# Shaping a minibinder against a bacterial 2'-5' RNA ligase

The target was a 2'-5' RNA ligase from Aquabacterium sp., or possibly one domain of it, and the binder was a 64-residue miniprotein.

Target sequence: MSQGALFGSDDTPPVEELFFALMPPAPAAQALTRLALELRERHGLQGKPLDEDRFHLSLHGLGQYAGLPPDLVSRAREAAATVESAPVEVSLDQAMSYGNPRERHPIVLATLVPSAGLLELHRRLGRALAHAGLGRHLTRSLSPHVSLAYVHRVLPQEAVTPVAWTATEFTLVHSFPGLHRHTHLGRWPLRG

Starting binder: MSLFAEFMAENPDEFPSPADFMQRQGAIHAEANARRRAAGRPVSSQGFFSDDELREAYRELLRR

This is the structural model for those sequences.
């Protein structure tokens, strides 16, 4: 009998993603881990927190590919280099399930009231990406959230003690979603 | 105007509070991924969908 591992599966090539994000600094990442563990205990959930270097707040996605197109990274870096912004306040205070509750799904920490600075950074970066020829990937909306863990039961939305930080840079992330690996392809300061 | 603000304006009774909309946003993303899976396209774990994909997913959820 042949082993399934040698065949067949398949038709899905490895996926690579490119996106811009804010990375929480170590104290905020530690607070996110503590919150995830607290929610797990309080609600009887069964997911461990993501590794702390995996926490991030996405700003813009640049697509999924079987191999990144030539020039995509260089265009993204050129766009990012044109963005000027003061540091951005982030405060996330709403924990909830995200996605399909009938399956293993993420729980997130989010905000209903993103700061003006966060919205302005999202808009400026979006305009810079459009000018670099990457406009087809953009959405006009931002849903600020950080994934905490993957669980099998619904977490109803609840307010929690906020996790907050001041973002002083934004990051271009290269991700291989099945491999749990991120590589950072650039960081740009938010000065003020 | 954000796309989610458009969805809330189109059907305010379906989203009696911004908190309700945030939770339904996750359902919209799950439906968008289900549609990708049915079409043989890669799903997005990060929720990166085009505006058209989000509108199509939203309309499907309203039909239920």
């Amino acid at each position: 009998m042949s082993q399934g591992a040698l065949f067949g599966s398949d038709d899905t090539p490895p996926v690579e993603e490119l996106f811009f994000a804010l990375m929480p600094p170590a104290p905020a990442a530690q607070a996110l881990t503590r919150l995830a563990l607290e929610l797990r205990e309080r609600h009887g959930l069964q997911g461990k927190p993501l590794d702390e270097d995996r926490f991030h707040l996405s700003l813009h996605g640049l697509g999924q590919y079987a191999g990144l197109p030539p020039d995509l990274v260089s265009r993204a870096r050129e766009a990012a280099a044109t963005v000027e912004s003061a540091p951005v306040e982030v405060s996330l205070d709403q924990a909830m399930s995200y996605g399909n509750p009938r399956e293993r799904h993420p729980i997130v920490l989010a905000t209903l009231v993103p700061s003006a600075g966060l919205l302005e950074l999202h808009r400026r970066l979006g305009r810079a990406l459009a000018h670099a020829g990457l406009g087809r990937h953009l959405t006009r909306s931002l849903s600020p959230h950080v994934s905490l863990a993957y669980v099998h039961r619904v977490l109803p939305q609840e307010a929690v003690t906020p996790v907050a930080w001041t973002a002083t840079e934004f990051t271009l992330v290269h991700s291989f979603p099945g491999l749990h690996r991120h590589t950072h392809l650039g960081r740009w300061p938010l000065r003020g | 105007m954000s796309l989610f603000a458009e969805f809330m304006a189109e059907n305010p009774d379906e989203f009696p509070s911004p908190a309700d909309f945030m939770q339904r946003q996750g359902a919209i993303h799950a439906e968008a991924n289900a549609r990708r899976r049915a079409a043989g396209r890669p799903v997005s774990s990060q929720g990166f969908f085009s505006d058209d994909e989000l509108r199509e997913a939203y309309r499907e959820l309203l039909r239920r």

The target site spanned strands and the loops around them. The strands offered polar side chains, such as E17, S58, H60 and Q64, alongside hydrophobic ones, such as F19 and M96. The loops contributed Y98, L112 and the stretch from T139 to S143.

All structures here were computed, and every change in binding reflects a prediction of the interface, with nothing measured. Each mutant was built on the best design so far, called the parent. The first parent was the starting binder, which could not be placed on the target with confidence.

## F49L/D51F

This mutant shrank the binder's loop residue F49 to leucine and replaced the charged D51, in helix 3, with phenylalanine. Neither original residue had reliable target contacts. When the pair was introduced into the parent, predicted binding weakened.

The mutant's placement was also uncertain, and the effects of the two substitutions could not be separated. Both were dropped.

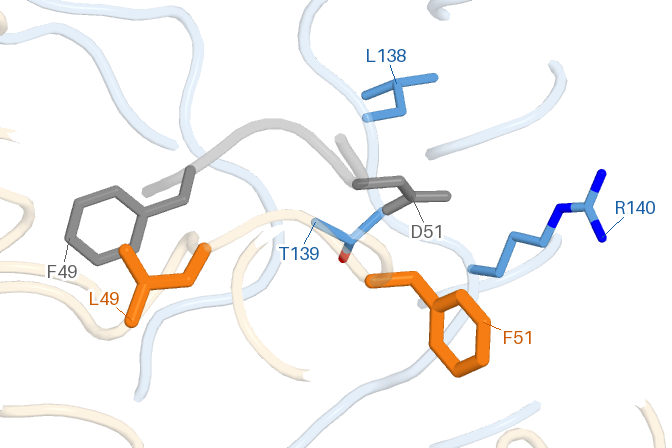
F49L/D51F near target L138, T139 and R140, with old side chains in gray, new ones in orange and target residues in blue. These views use one predicted model apiece and draw its polar contacts as dashes; the text counts only contacts that most of the models share.

## S44N

Next came S44N, which put a larger amide in place of a small hydroxyl side chain in the binder's loop between helices 2 and 3. S44 had no established partner on the target. Predicted binding was diminished by the change.

N44 had no dependable contacts either, leaving the loss unexplained. The parent kept its serine.

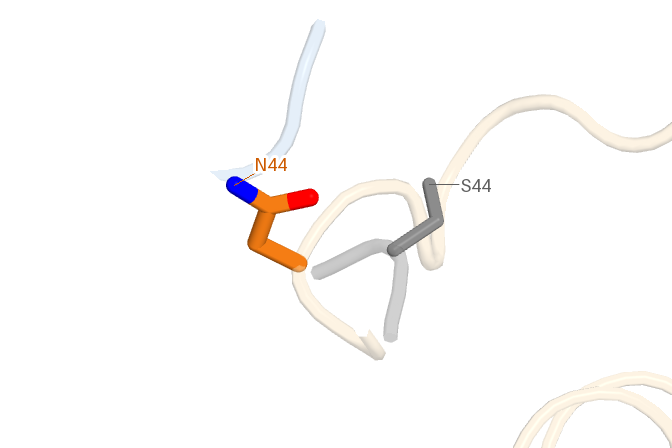
S44N, with the old binder laid onto the new pose and no target residue close enough to be drawn.

## Q46F

In the same loop, the binder's Q46, whose contacts were also unresolved, became phenylalanine. Once this substitution was made, the modelled interaction with the target was undermined.

An aromatic ring cannot make the hydrogen bonds of a glutamine side chain, but without a trustworthy pose there was no telling whether that mattered. Q46F was discarded.

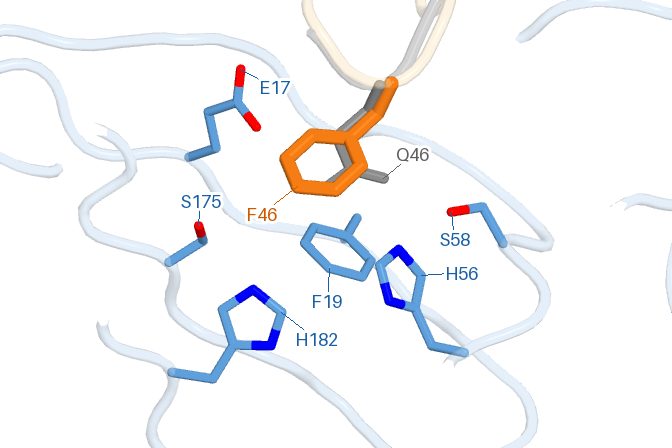
Q46F with target E17, F19, H56, S58, S175 and H182.

## F48L/D51E

This pair exchanged the ring of the binder's loop residue F48 for a branched aliphatic group and lengthened the acidic D51 by one carbon. Neither position had known contacts in the parent. Swapping in F48L/D51E left a weaker predicted binder.

The pose remained unsettled, and neither substitution was kept. Both mutants that altered D51 had now fared worse, though each carried a second change that could have been responsible.

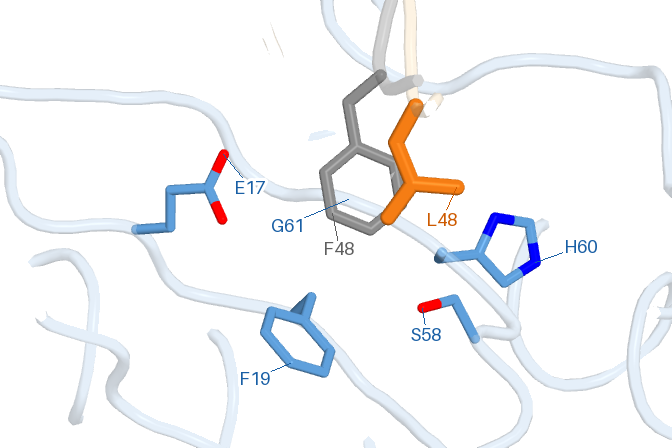
The F48L substitution with target E17, F19, S58, H60 and G61.

## F48M

The binder's F48, still without a defined partner, was changed on its own to methionine, which is hydrophobic but slimmer and more flexible. With F48M introduced into the parent, predicted binding weakened.

The model could not place this mutant reliably, so it offered no structural reason. The starting binder remained the parent.

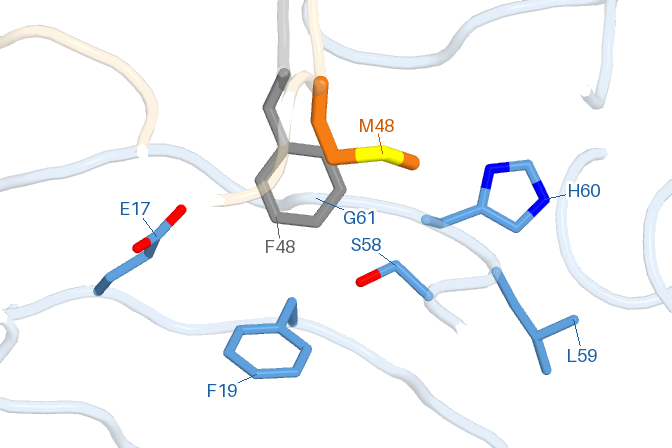
F48M with target E17, F19, S58, L59, H60 and G61.

## P42Q

P42Q replaced a conformationally restricted proline in the binder's loop with a flexible, polar glutamine. No target contacts could be assigned to the proline. Predicted binding was essentially unaffected.

Loosening the backbone here did not produce a convincing pose, and P42 stayed.

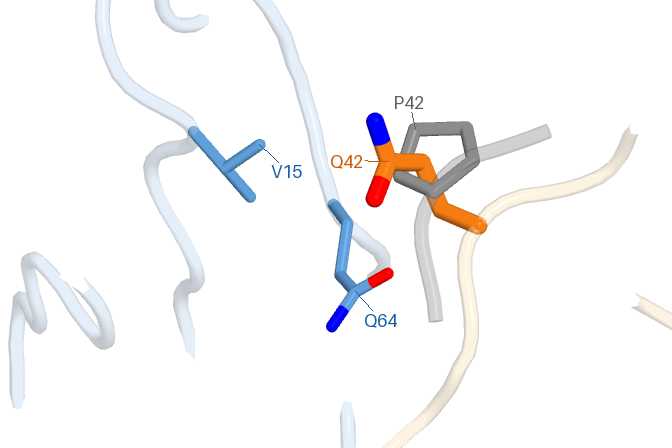
P42Q with target V15 and Q64.

## Q46G

This substitution removed the side chain of the binder's Q46, whose role at the interface was still unknown. Once glycine was in place, the computed interaction suffered.

Both a bulky ring and no side chain at all had now done worse than glutamine, although the uncertain poses could not show why. Q46G was set aside.

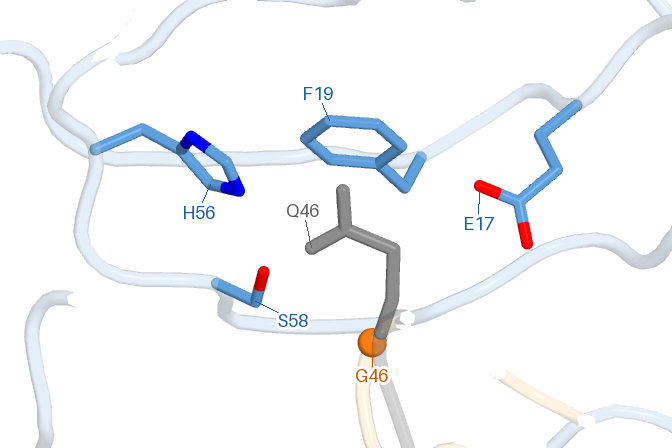
Q46G with target E17, F19, H56 and S58.

## M1W

At the binder's N-terminus, M1 had no reliable contacts and was replaced by the much larger tryptophan. Swapping it in gave a binder predicted to be about as good as the parent.

W1 grazed target L112, P114, L119 and S141. That mostly hydrophobic patch is plausible company for an indole ring, but the contact was perhaps too light to help. The substitution was not carried forward.

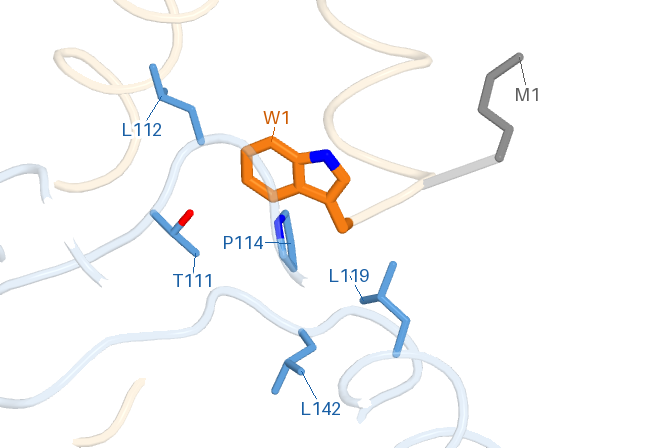
M1W with target T111, L112, P114, L119 and L142, the old binder laid onto the new pose.

## F48R

F48R put a long, positively charged side chain in the binder's loop, where the phenylalanine still had no established contacts. When it was introduced, predicted binding was left essentially unchanged.

The complex was again poorly defined, so the tie was little evidence that this part of the target welcomed a charge. The parent retained F48.

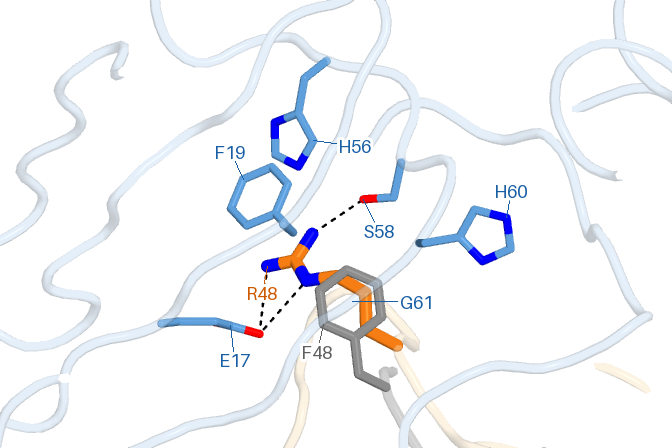
F48R with target E17, F19, H56, S58, H60 and G61.

## E6F

In helix 1 of the binder, the acidic E6, which had no assignable partner, became phenylalanine. Predicted binding was enhanced by this substitution.

The binder now had a defined pose, with F6 resting against target S141. A ring can cover a loop surface without the cost of stripping water from a carboxylate, which may have helped the helix settle. E6F became the parent.

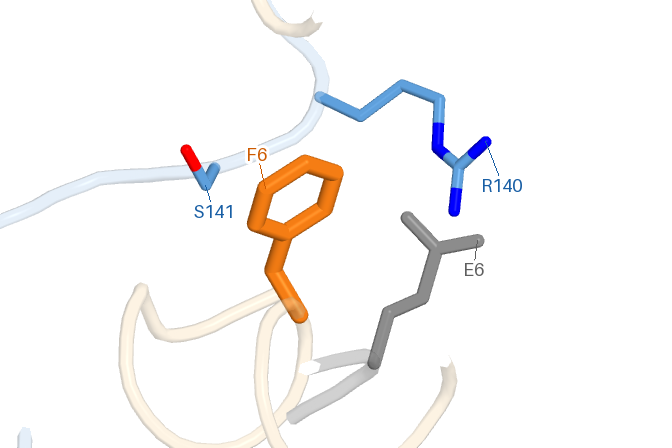
E6F with target R140 and S141, the old binder laid onto the new pose.

## M22L

In the new parent, M22 of binder helix 2 lay against target Q94, M96, L112 and Q157. Once it was changed to leucine, the modelled interaction was preserved at about the parent's level.

L22 kept its contacts with M96, L112 and Q157 but no longer reached Q94. This partly hydrophobic patch seemed to accept either nonpolar side chain. With no clear gain, the parent kept M22.

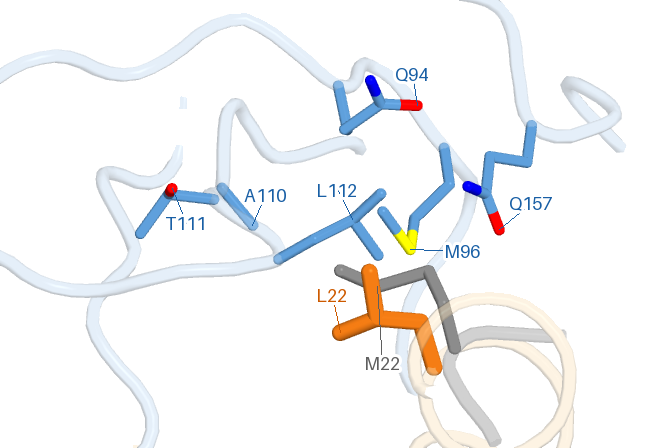
M22L with target Q94, M96, A110, T111, L112 and Q157.

## F48M on the E6F parent

F48M was tried again, now in a binder whose F48 sat against target F19, S58, H60 and G61. Swapping in methionine left a stronger predicted binder.

M48 itself touched only S58 and G61, but the interface shifted around it. Binder H29 came to rest on target Y98, and the backbones of binder S45 and Q46 formed hydrogen bonds to target Y150 and H145, respectively. In exchange, binder M1 and L3 lost contact with target S141, and Q46 lost a hydrogen bond to target S58.

The flexible side chain may have let the loop seat differently. Since the same substitution had hurt the starting binder, its benefit apparently depended on the pose that came with F6. E6F/F48M became the parent.

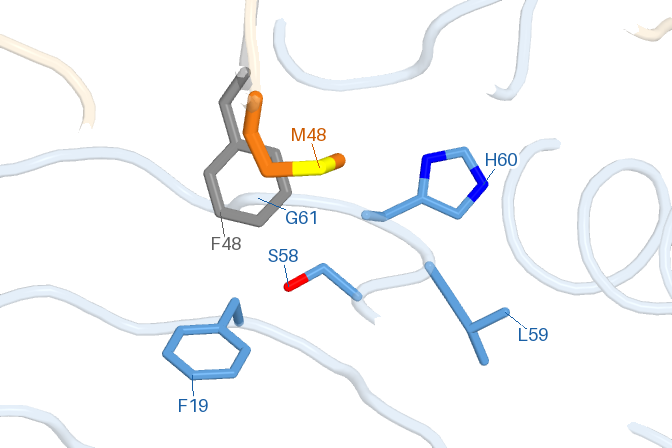
F48M with target F19, S58, L59, H60 and G61.

## Q46H

The binder's Q46 now hydrogen-bonded to target E17, leaned on F19 and made a backbone hydrogen bond to H145. When histidine was introduced here, predicted binding weakened.

H46 kept all of those interactions and added a hydrogen bond to target H56, so its own contacts did not explain the result. Its neighbour S45, however, lost the backbone hydrogen bond to target Y150. The ring may have fitted poorly with the loop as it was then arranged. Q46H was not kept.

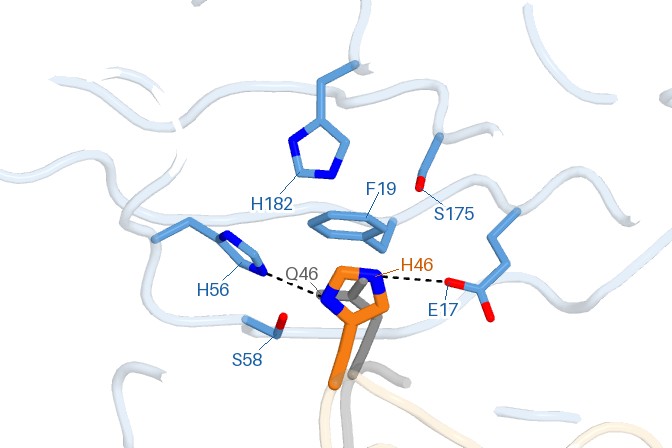
Q46H with target E17, F19, H56, S58, S175 and H182.

## S44P

S44P restricted the backbone of the binder's loop at a position where serine only brushed target Q64. Predicted binding was enhanced.

P44 made just glancing contact with target E17 and Q64, and the larger changes lay elsewhere. Binder S45 gained a backbone hydrogen bond to E17 and packed against target P177, while binder N33 hydrogen-bonded to the backbone of target Y98. The backbone bond from Q46 to target H145 was lost.

Proline probably helped by shaping the loop, a constraint that the earlier asparagine could not have supplied. E6F/S44P/F48M became the parent.

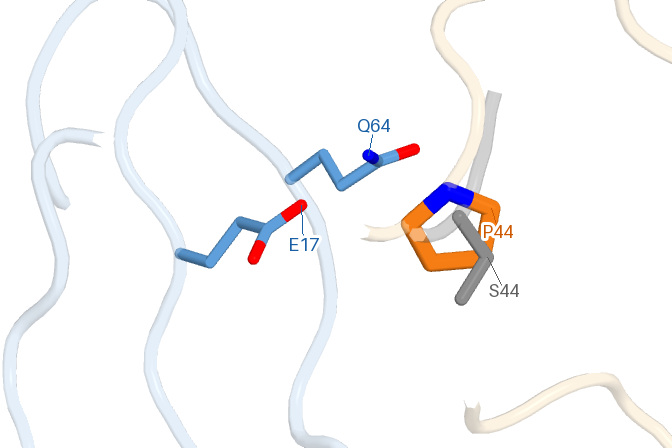
S44P with target E17 and Q64.

## M22L/Q46H

This mutant combined two substitutions previously tried alone. In the parent, binder M22 touched target M96, T111, L112 and Q157, while binder Q46 lay against F19 and made backbone hydrogen bonds to E17 and S58. Once both substitutions were made, the predicted interaction was strengthened.

L22 contacted Q94, L112 and Q157. H46 packed against E17 and F19, keeping the backbone bond to S58 but not the one to E17. Elsewhere, binder F4 and F21 gained contact with target L112, and F6 with target R140.

Neither substitution had helped alone in earlier parents. The gain might have come from their combination or from the loop now containing P44, so neither could be credited individually. Both were kept.

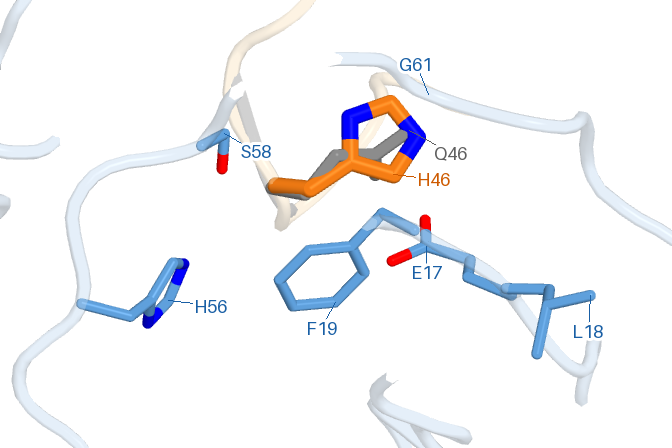
The Q46H substitution with target E17, L18, F19, H56, S58 and G61.

## The best design

The best design was E6F/M22L/S44P/Q46H/F48M. Its predicted binding was far better than that of the starting binder, and its modelled interface was confident.

Final binder: MSLFAFFMAENPDEFPSPADFLQRQGAIHAEANARRRAAGRPVPSHGMFSDDELREAYRELLRR

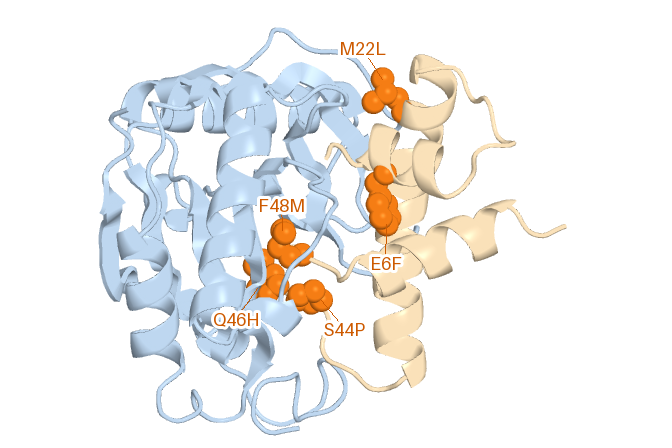
The whole final complex, with the target in pale blue, the binder in pale orange and side chains that differ from the start as orange spheres.

## What this target wants from a binder

The predictions favored nonpolar packing around target L112, supplied by binder F4, F21 and L22, with methionine also tolerated at 22. At position 6, they preferred an aromatic ring to an acid beside target R140 and S141. Binder M1 and L3 paired their backbones with that same target loop, and D51 hydrogen-bonded to it, making a short polar side chain the cautious choice at 51.

Along helix 2, the modelled interface relied largely on polar side chains. Binder Q23 hydrogen-bonded to target Q157, Q25 to Y98, H29 to S143, N33 to the Y98 backbone and R36 to Q64, while R37 formed a salt bridge with E103. These positions were never varied, so their importance was inferred from the structure alone.

In the binder's loop, the predictions favored proline at 44, a small hydrogen-bonding serine at 45 beside target E17, and, once F6 was present, a flexible methionine at 48 against target S58 through G61. Position 46, next to E17 and F19, suited glutamine or, together with L22 and P44, histidine.

The predictions argued against phenylalanine or glycine at 46, asparagine at 44 and both double substitutions involving D51, though all were judged without a reliable pose. They also cautioned against treating such verdicts as permanent, since both F48M and Q46H hurt one parent and still ended up in the best design.